# Side-chain replacements in a nanobody against a Formosa SH3b domain-containing protein

The target was an SH3b domain-containing protein from Formosa.

Target sequence: MNKLVLLFLLMSCLIYGQDIDYNNTYSDFDNGKTYYVFGDNVAFRSEADKNSKALDALKIGSEIEIIEKSEQTLIYNGVESHYYKARYNGQIGYILGGLISLGKKEMGPSKYFYTYGKKDDTYYIIIRHVNEQLDIHEAITDLRTNDFAVEVYDNKGIEGIQNIIFVNYLAEACAVEGGGVYFFQVNSEMKKVFTISQVSDAGVYWFFEELIFPVDENGVKDKIVYKKESGSYQDEATHWVETNTVSRELEWKDGTIVPKLETEF

Starting nanobody (numbered sequentially, not by an antibody scheme): QVQLQESGGGLVQSGGSLRLSCAASRNTPPFVIMGWYRQAPGNQRELVASIFITGRTYYVDSVKGRFTISRDIAENTVYLQMNSLNPEDTAVYYCKGTFINQFDIFRYWGKGTQVTVSS

All structures and changes in binding reported here were predicted, not measured.

Mutant 1. The nanobody received Phe52Gly and Tyr58Arg in CDR2. Phe52 had packed against target Ala175 and Asp201, and Tyr58 against target Thr145 and Val176. The predicted effect on binding was unfavorable. No reliable pose emerged, possibly because two aromatic packing surfaces were lost together.

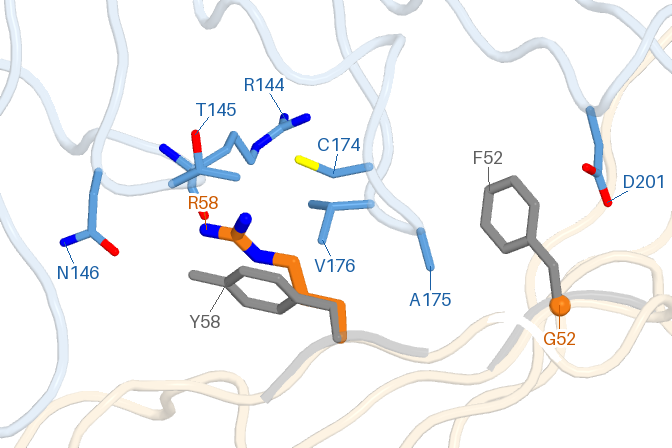
Phe52Gly and Tyr58Arg near target Thr145, Ala175, Val176 and Asp201, with old side chains gray, new ones orange and target residues blue. Dashes in these pictures mark polar contacts in a single prediction; the text counts only contacts that most of the models share.

Mutant 2. Asp104Gln and Ile105Phe altered CDR3, where Asp104 had formed a salt bridge with target Lys228 and Ile105 had rested on target Phe207. The mutant was predicted to bind more weakly than its parent, the best design so far. Its placement was uncertain. Glutamine lacks the charge for the bridge, and phenylalanine may have been too bulky.

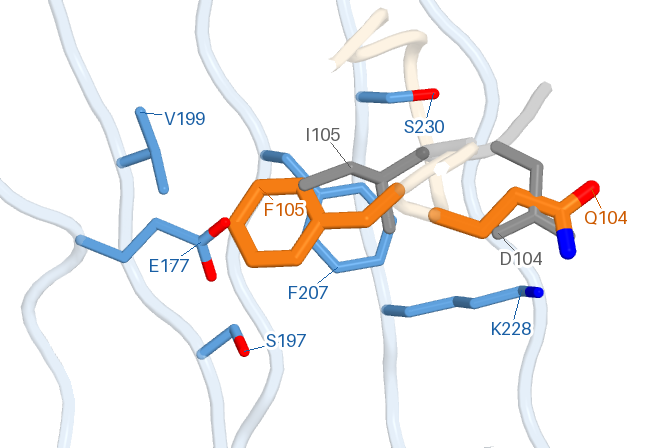
Asp104Gln and Ile105Phe near target Phe207 and Lys228.

Mutant 3. Arg56Trp (CDR2) and Lys96Tyr (CDR3) replaced residues that had formed salt bridges with target Asp201 and Glu177, respectively. Of mutant and parent, the mutant was the weaker predicted binder. It had no dependable pose. Two neutral rings may have suited this acidic surface poorly.

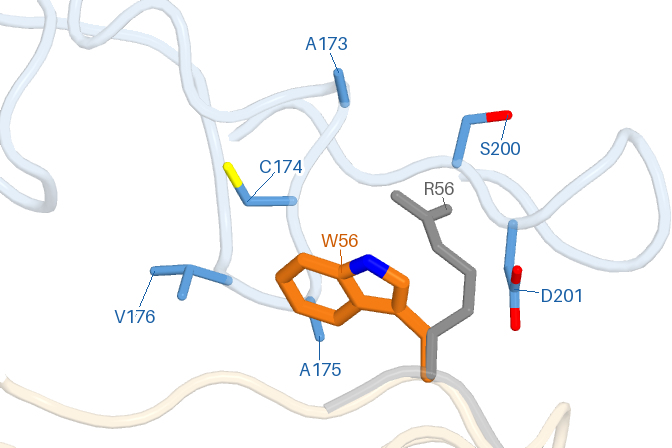
Arg56Trp near target Ala175 and Asp201.

Mutant 4. The replacements were Val32Thr (CDR1) and Phe103Trp (CDR3). Val32 had packed against target Tyr205, while Phe103 had touched target Asn244 and hydrogen-bonded through its backbone to target Ser230. With both in place, the model plausibly bound worse. Contacts could not be assigned confidently. Added polarity at 32 or added bulk at 103 could have been responsible.

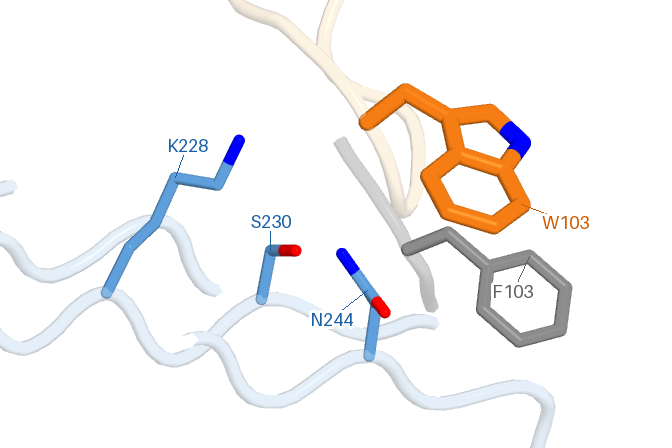
Phe103Trp near target Lys228, Ser230 and Asn244.

Mutant 5. Tyr58Trp and Asp104Phe changed the ring lying on target Thr145 and Val176 and the acid paired with target Lys228. Predicted recognition of the target deteriorated, and the starting design remained the parent. The pose was unresolved. As in mutant 2, losing the charge at 104 was a possible cause.

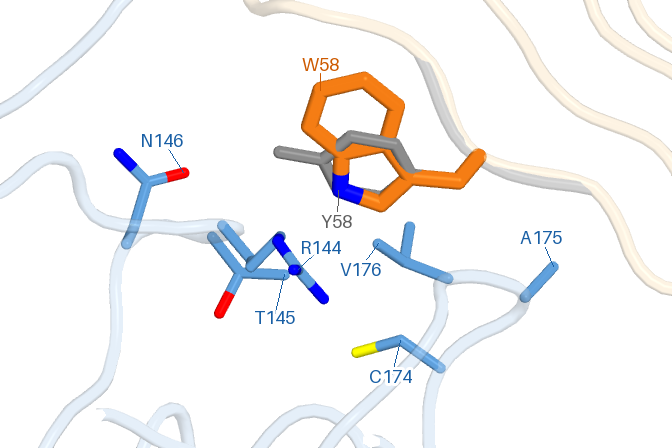
Tyr58Trp near target Thr145 and Val176.

Mutant 6. Thr98Ile and Phe103Asn both lay in CDR3. Thr98 had only grazed target Glu177, whereas Phe103 had engaged target Ser230 and Asn244. The pair made the nanobody stick more tightly in the prediction, and this mutant became the parent. Ile98 packed against Glu177, while Asn103 kept only light contacts. Nanobody Ile33 gained packing on target Ala175 and Val176, and nanobody Ser50 on Ala175. Closer seating on this target loop may have outweighed the lost ring, although neither replacement was tested alone.

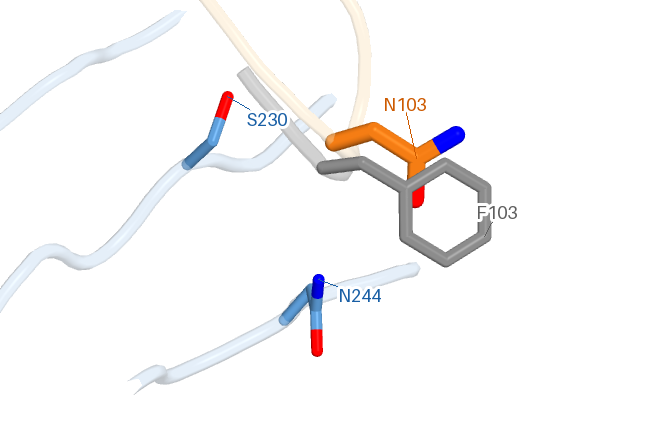
Phe103Asn near target Ser230 and Asn244.

Mutant 7. Arg56Ile, Asn101Glu and Gln102Asp were combined. Arg56 now only brushed target Ser12, Cys13, Ala173 and Ala175. The Asn101 backbone had hydrogen-bonded to target Ser230, and Gln102 had packed against target Glu242. The computed effect on binding was strongly unfavorable. No credible pose was found. Two new carboxylates near Glu242 may have been repelled.

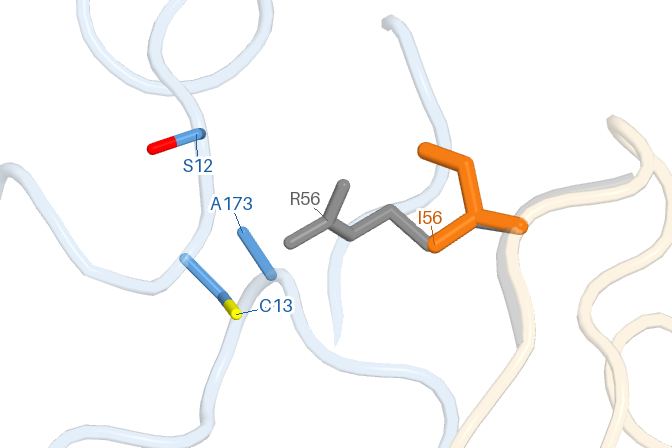
Arg56Ile near target Ser12, Cys13 and Ala173.

Mutant 8. Ile98His and Arg107His replaced two CDR3 residues facing target Glu177. Ile98 had packed against it, while Arg107 had formed a salt bridge with it and a hydrogen bond to target Ser197. The mutant was predicted to bind far more weakly. Its pose was unreliable. Histidine, being polar and mostly uncharged, probably reproduced neither the packing nor the bridge.

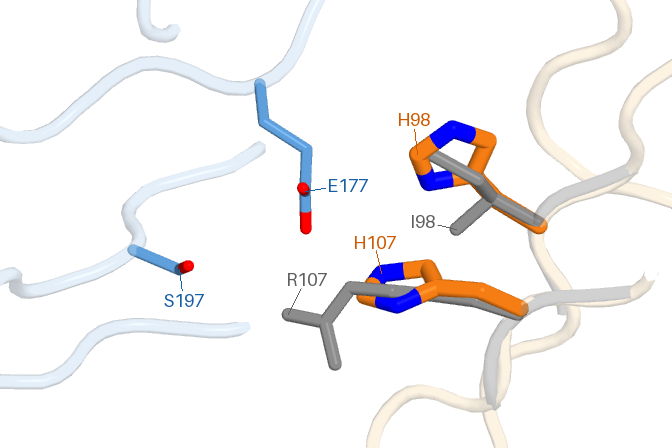
Ile98His and Arg107His near target Glu177 and Ser197.

Mutant 9. Arg56Ile was joined by Gln102Asn and Asp104Asn. Arg56 had made only glancing contacts, Gln102 had lain against target Glu242, and Asp104 had paired with target Lys228. This mutant was a much weaker predicted binder than the parent. It could not be placed confidently. Asparagine retains the shape of aspartate without its charge, again suggesting a role for the Lys228 bridge.

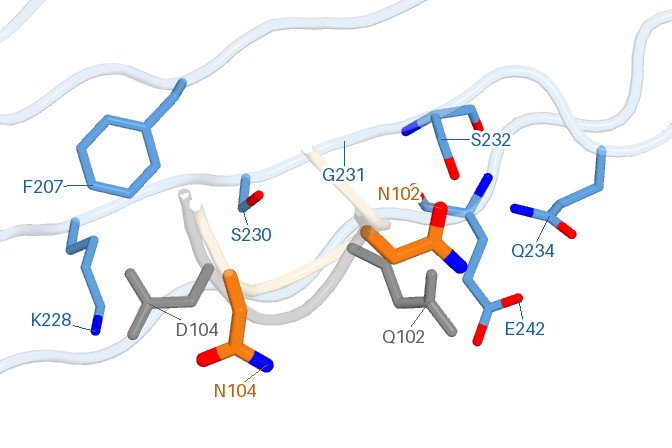
Gln102Asn and Asp104Asn near target Lys228, Ser230 and Glu242.

Mutant 10. Ile53Ala and Arg56Ile were made in CDR2. Ile53 had hydrogen-bonded through its backbone to target Asp201, and Arg56 had skimmed the surface around target Ala173 and Ala175. The model plausibly bound better, and both replacements were carried forward. Ala53 kept the backbone bond, Ile56 made little contact, and nanobody Phe52 gained packing on target Ser200. Smaller side chains may have let the loop settle closer. Arg56Ile was thus tolerated here, implicating the CDR3 replacements in mutants 7 and 9.

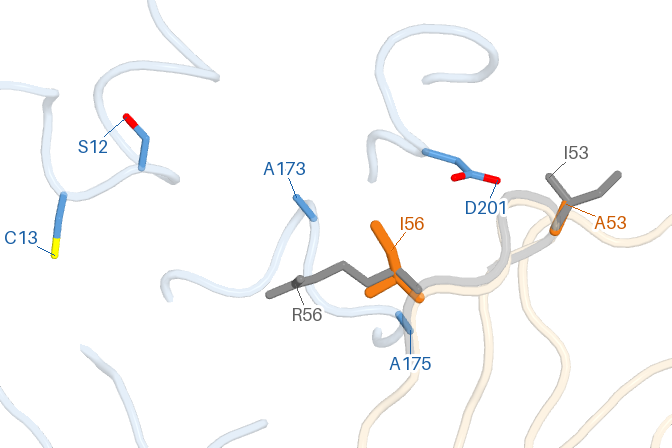
Ile53Ala and Arg56Ile near target Ala173, Ala175 and Asp201.

Mutant 11. Ser50Trp (CDR2) was paired with Ile105Phe. Ser50 had hydrogen-bonded to the backbone of target Ala175, and Ile105 had packed against target Phe207. Predicted recognition deteriorated sharply. No trustworthy pose remained. Tryptophan removed the serine hydroxyl and probably crowded the target loop, while Ile105Phe had also featured in the setback of mutant 2.

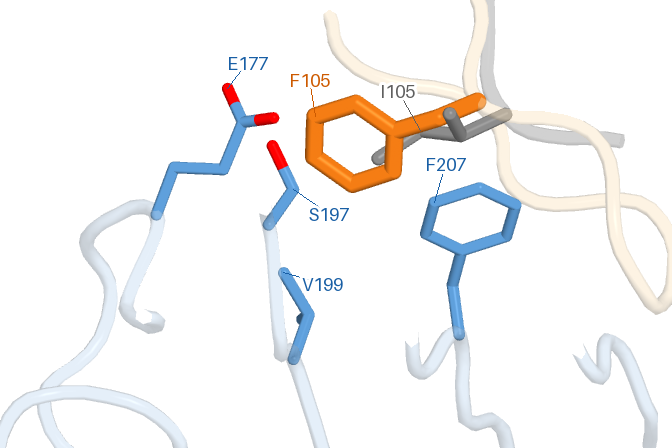
Ile105Phe near target Val199 and Phe207.

Mutant 12. The replacements were Gln102Asp, Asp104Asn and Ile105Leu. Gln102 had packed against target Glu242 and Thr243 and shared a backbone hydrogen bond with target Asn244. Asp104 had paired with target Lys228, and Ile105 had touched target Phe207. The trio made the nanobody stick far less tightly in the prediction. The pose was indeterminate. Moving the negative charge from beside a lysine to beside a glutamate was a likely cause.

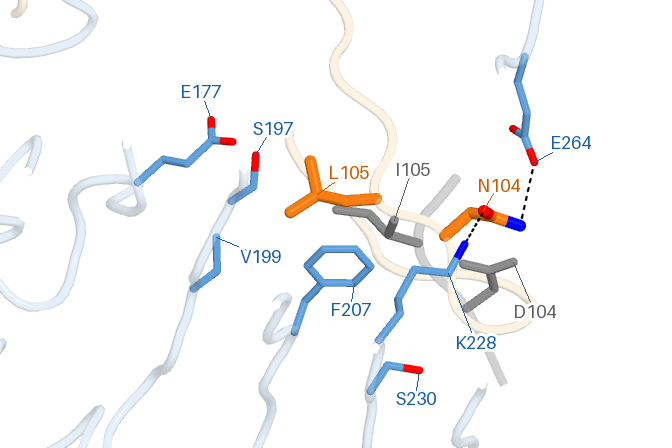
Asp104Asn and Ile105Leu near target Phe207 and Lys228.

Mutant 13. Thr54Ser (CDR2) was combined with Ile105Leu and Phe106Asp (CDR3). Thr54 had packed against target Asp201 and hydrogen-bonded to it through both backbone and side chain. Ile105 had rested on target Phe207, and Phe106 had no persistent target contact. The predicted effect on binding was favorable, and this mutant became the parent. Ser54 kept both hydrogen bonds, Leu105 reached target Tyr205 as well as Phe207, and Asp106 made no lasting contact. Nanobody Ile33 gained packing on target Glu177 and Val199, while nanobody Ile100 left Val199. Broader nonpolar packing may have helped, but no replacement was isolated.

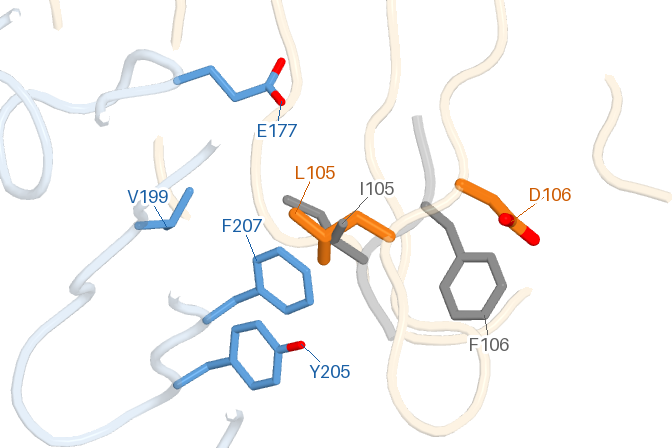
Ile105Leu and Phe106Asp near target Tyr205 and Phe207.

Mutant 14. Ile33Ala (CDR1) was made with the reversions Ala53Ile and Ile56Arg. Ile33 had packed against target Val176, Glu177 and Val199. The Ala53 backbone had bonded to target Asp201, and Ile56 had made only faint contacts. The mutant was predicted to bind far more weakly. The pose shifted, and Ala33 scarcely reached target Ala175. Ile53 packed against target Val204 and Tyr205, and Arg56 paired with Asp201, but the salt bridge from framework Arg38 to target Asp121 was lost. The new contacts apparently could not offset the losses.

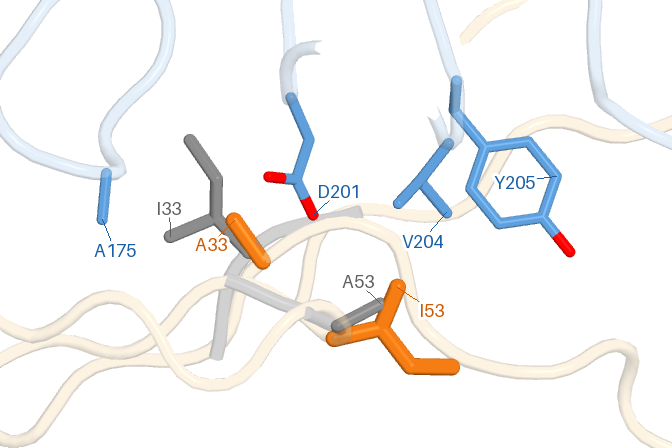
Ile33Ala and Ala53Ile near target Ala175, Asp201, Val204 and Tyr205.

Mutant 15. Ile33Ala was paired with Thr57Ala (CDR2). Ile33 had covered target Val176, Glu177 and Val199, while Thr57 had lightly touched target Cys174 and Ala175. This mutant was a much weaker predicted binder than the parent. The pose again shifted, and nanobody Arg38 lost its bridge. Ala33 packed only against Ala175, and Ala57 had no stable contact. The similar behavior of both Ile33Ala mutants suggested that Ile33 helped hold the nanobody in position.

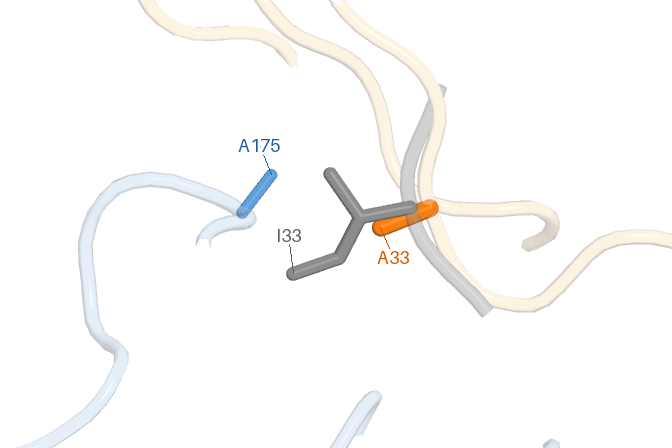
Ile33Ala near target Ala175.

Mutant 13 was the best design overall, with a confidently modelled interface and far better predicted binding than the start. It carried Ile53Ala, Thr54Ser, Arg56Ile, Thr98Ile, Phe103Asn, Ile105Leu and Phe106Asp.

Final nanobody: QVQLQESGGGLVQSGGSLRLSCAASRNTPPFVIMGWYRQAPGNQRELVASIFASGITYYVDSVKGRFTISRDIAENTVYLQMNSLNPEDTAVYYCKGIFINQNDLDRYWGKGTQVTVSS

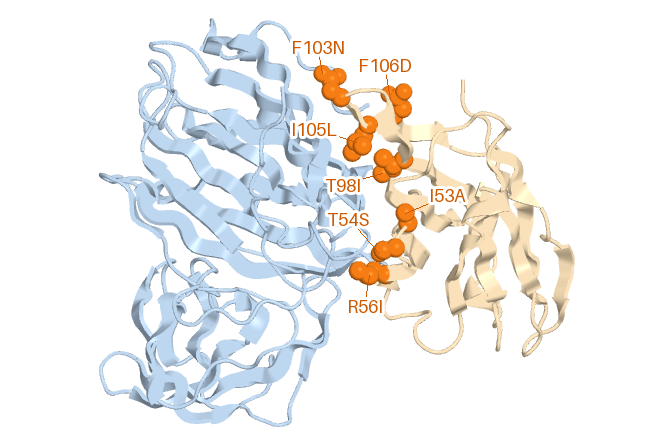
The final complex, with the target pale blue, the nanobody pale orange and side chains that differ from the start as orange spheres.

Because replacements were always combined, preferences at single positions remained inferences. The predictions favored aliphatic side chains at nanobody positions 33 and 98, over the target's Val176–Glu177 region, and at 32, 100 and 105, against target Tyr205 and Phe207. They favored retaining nanobody Phe52 and Tyr58 on either side of the target's Ala175–Val176 loop. Small residues suited nanobody position 50, bonding to target Ala175, and positions 53 and 54, bonding to target Asp201.

The favored charge pairs joined nanobody Asp104, Arg107, Arg38 and Asp61 to target Lys228, Glu177, Asp121 and Lys118, respectively. The predictions disfavored designs that neutralized nanobody position 104 or 107, shortened Ile33, placed acids near target Glu242, or introduced large rings at nanobody position 50 or 105.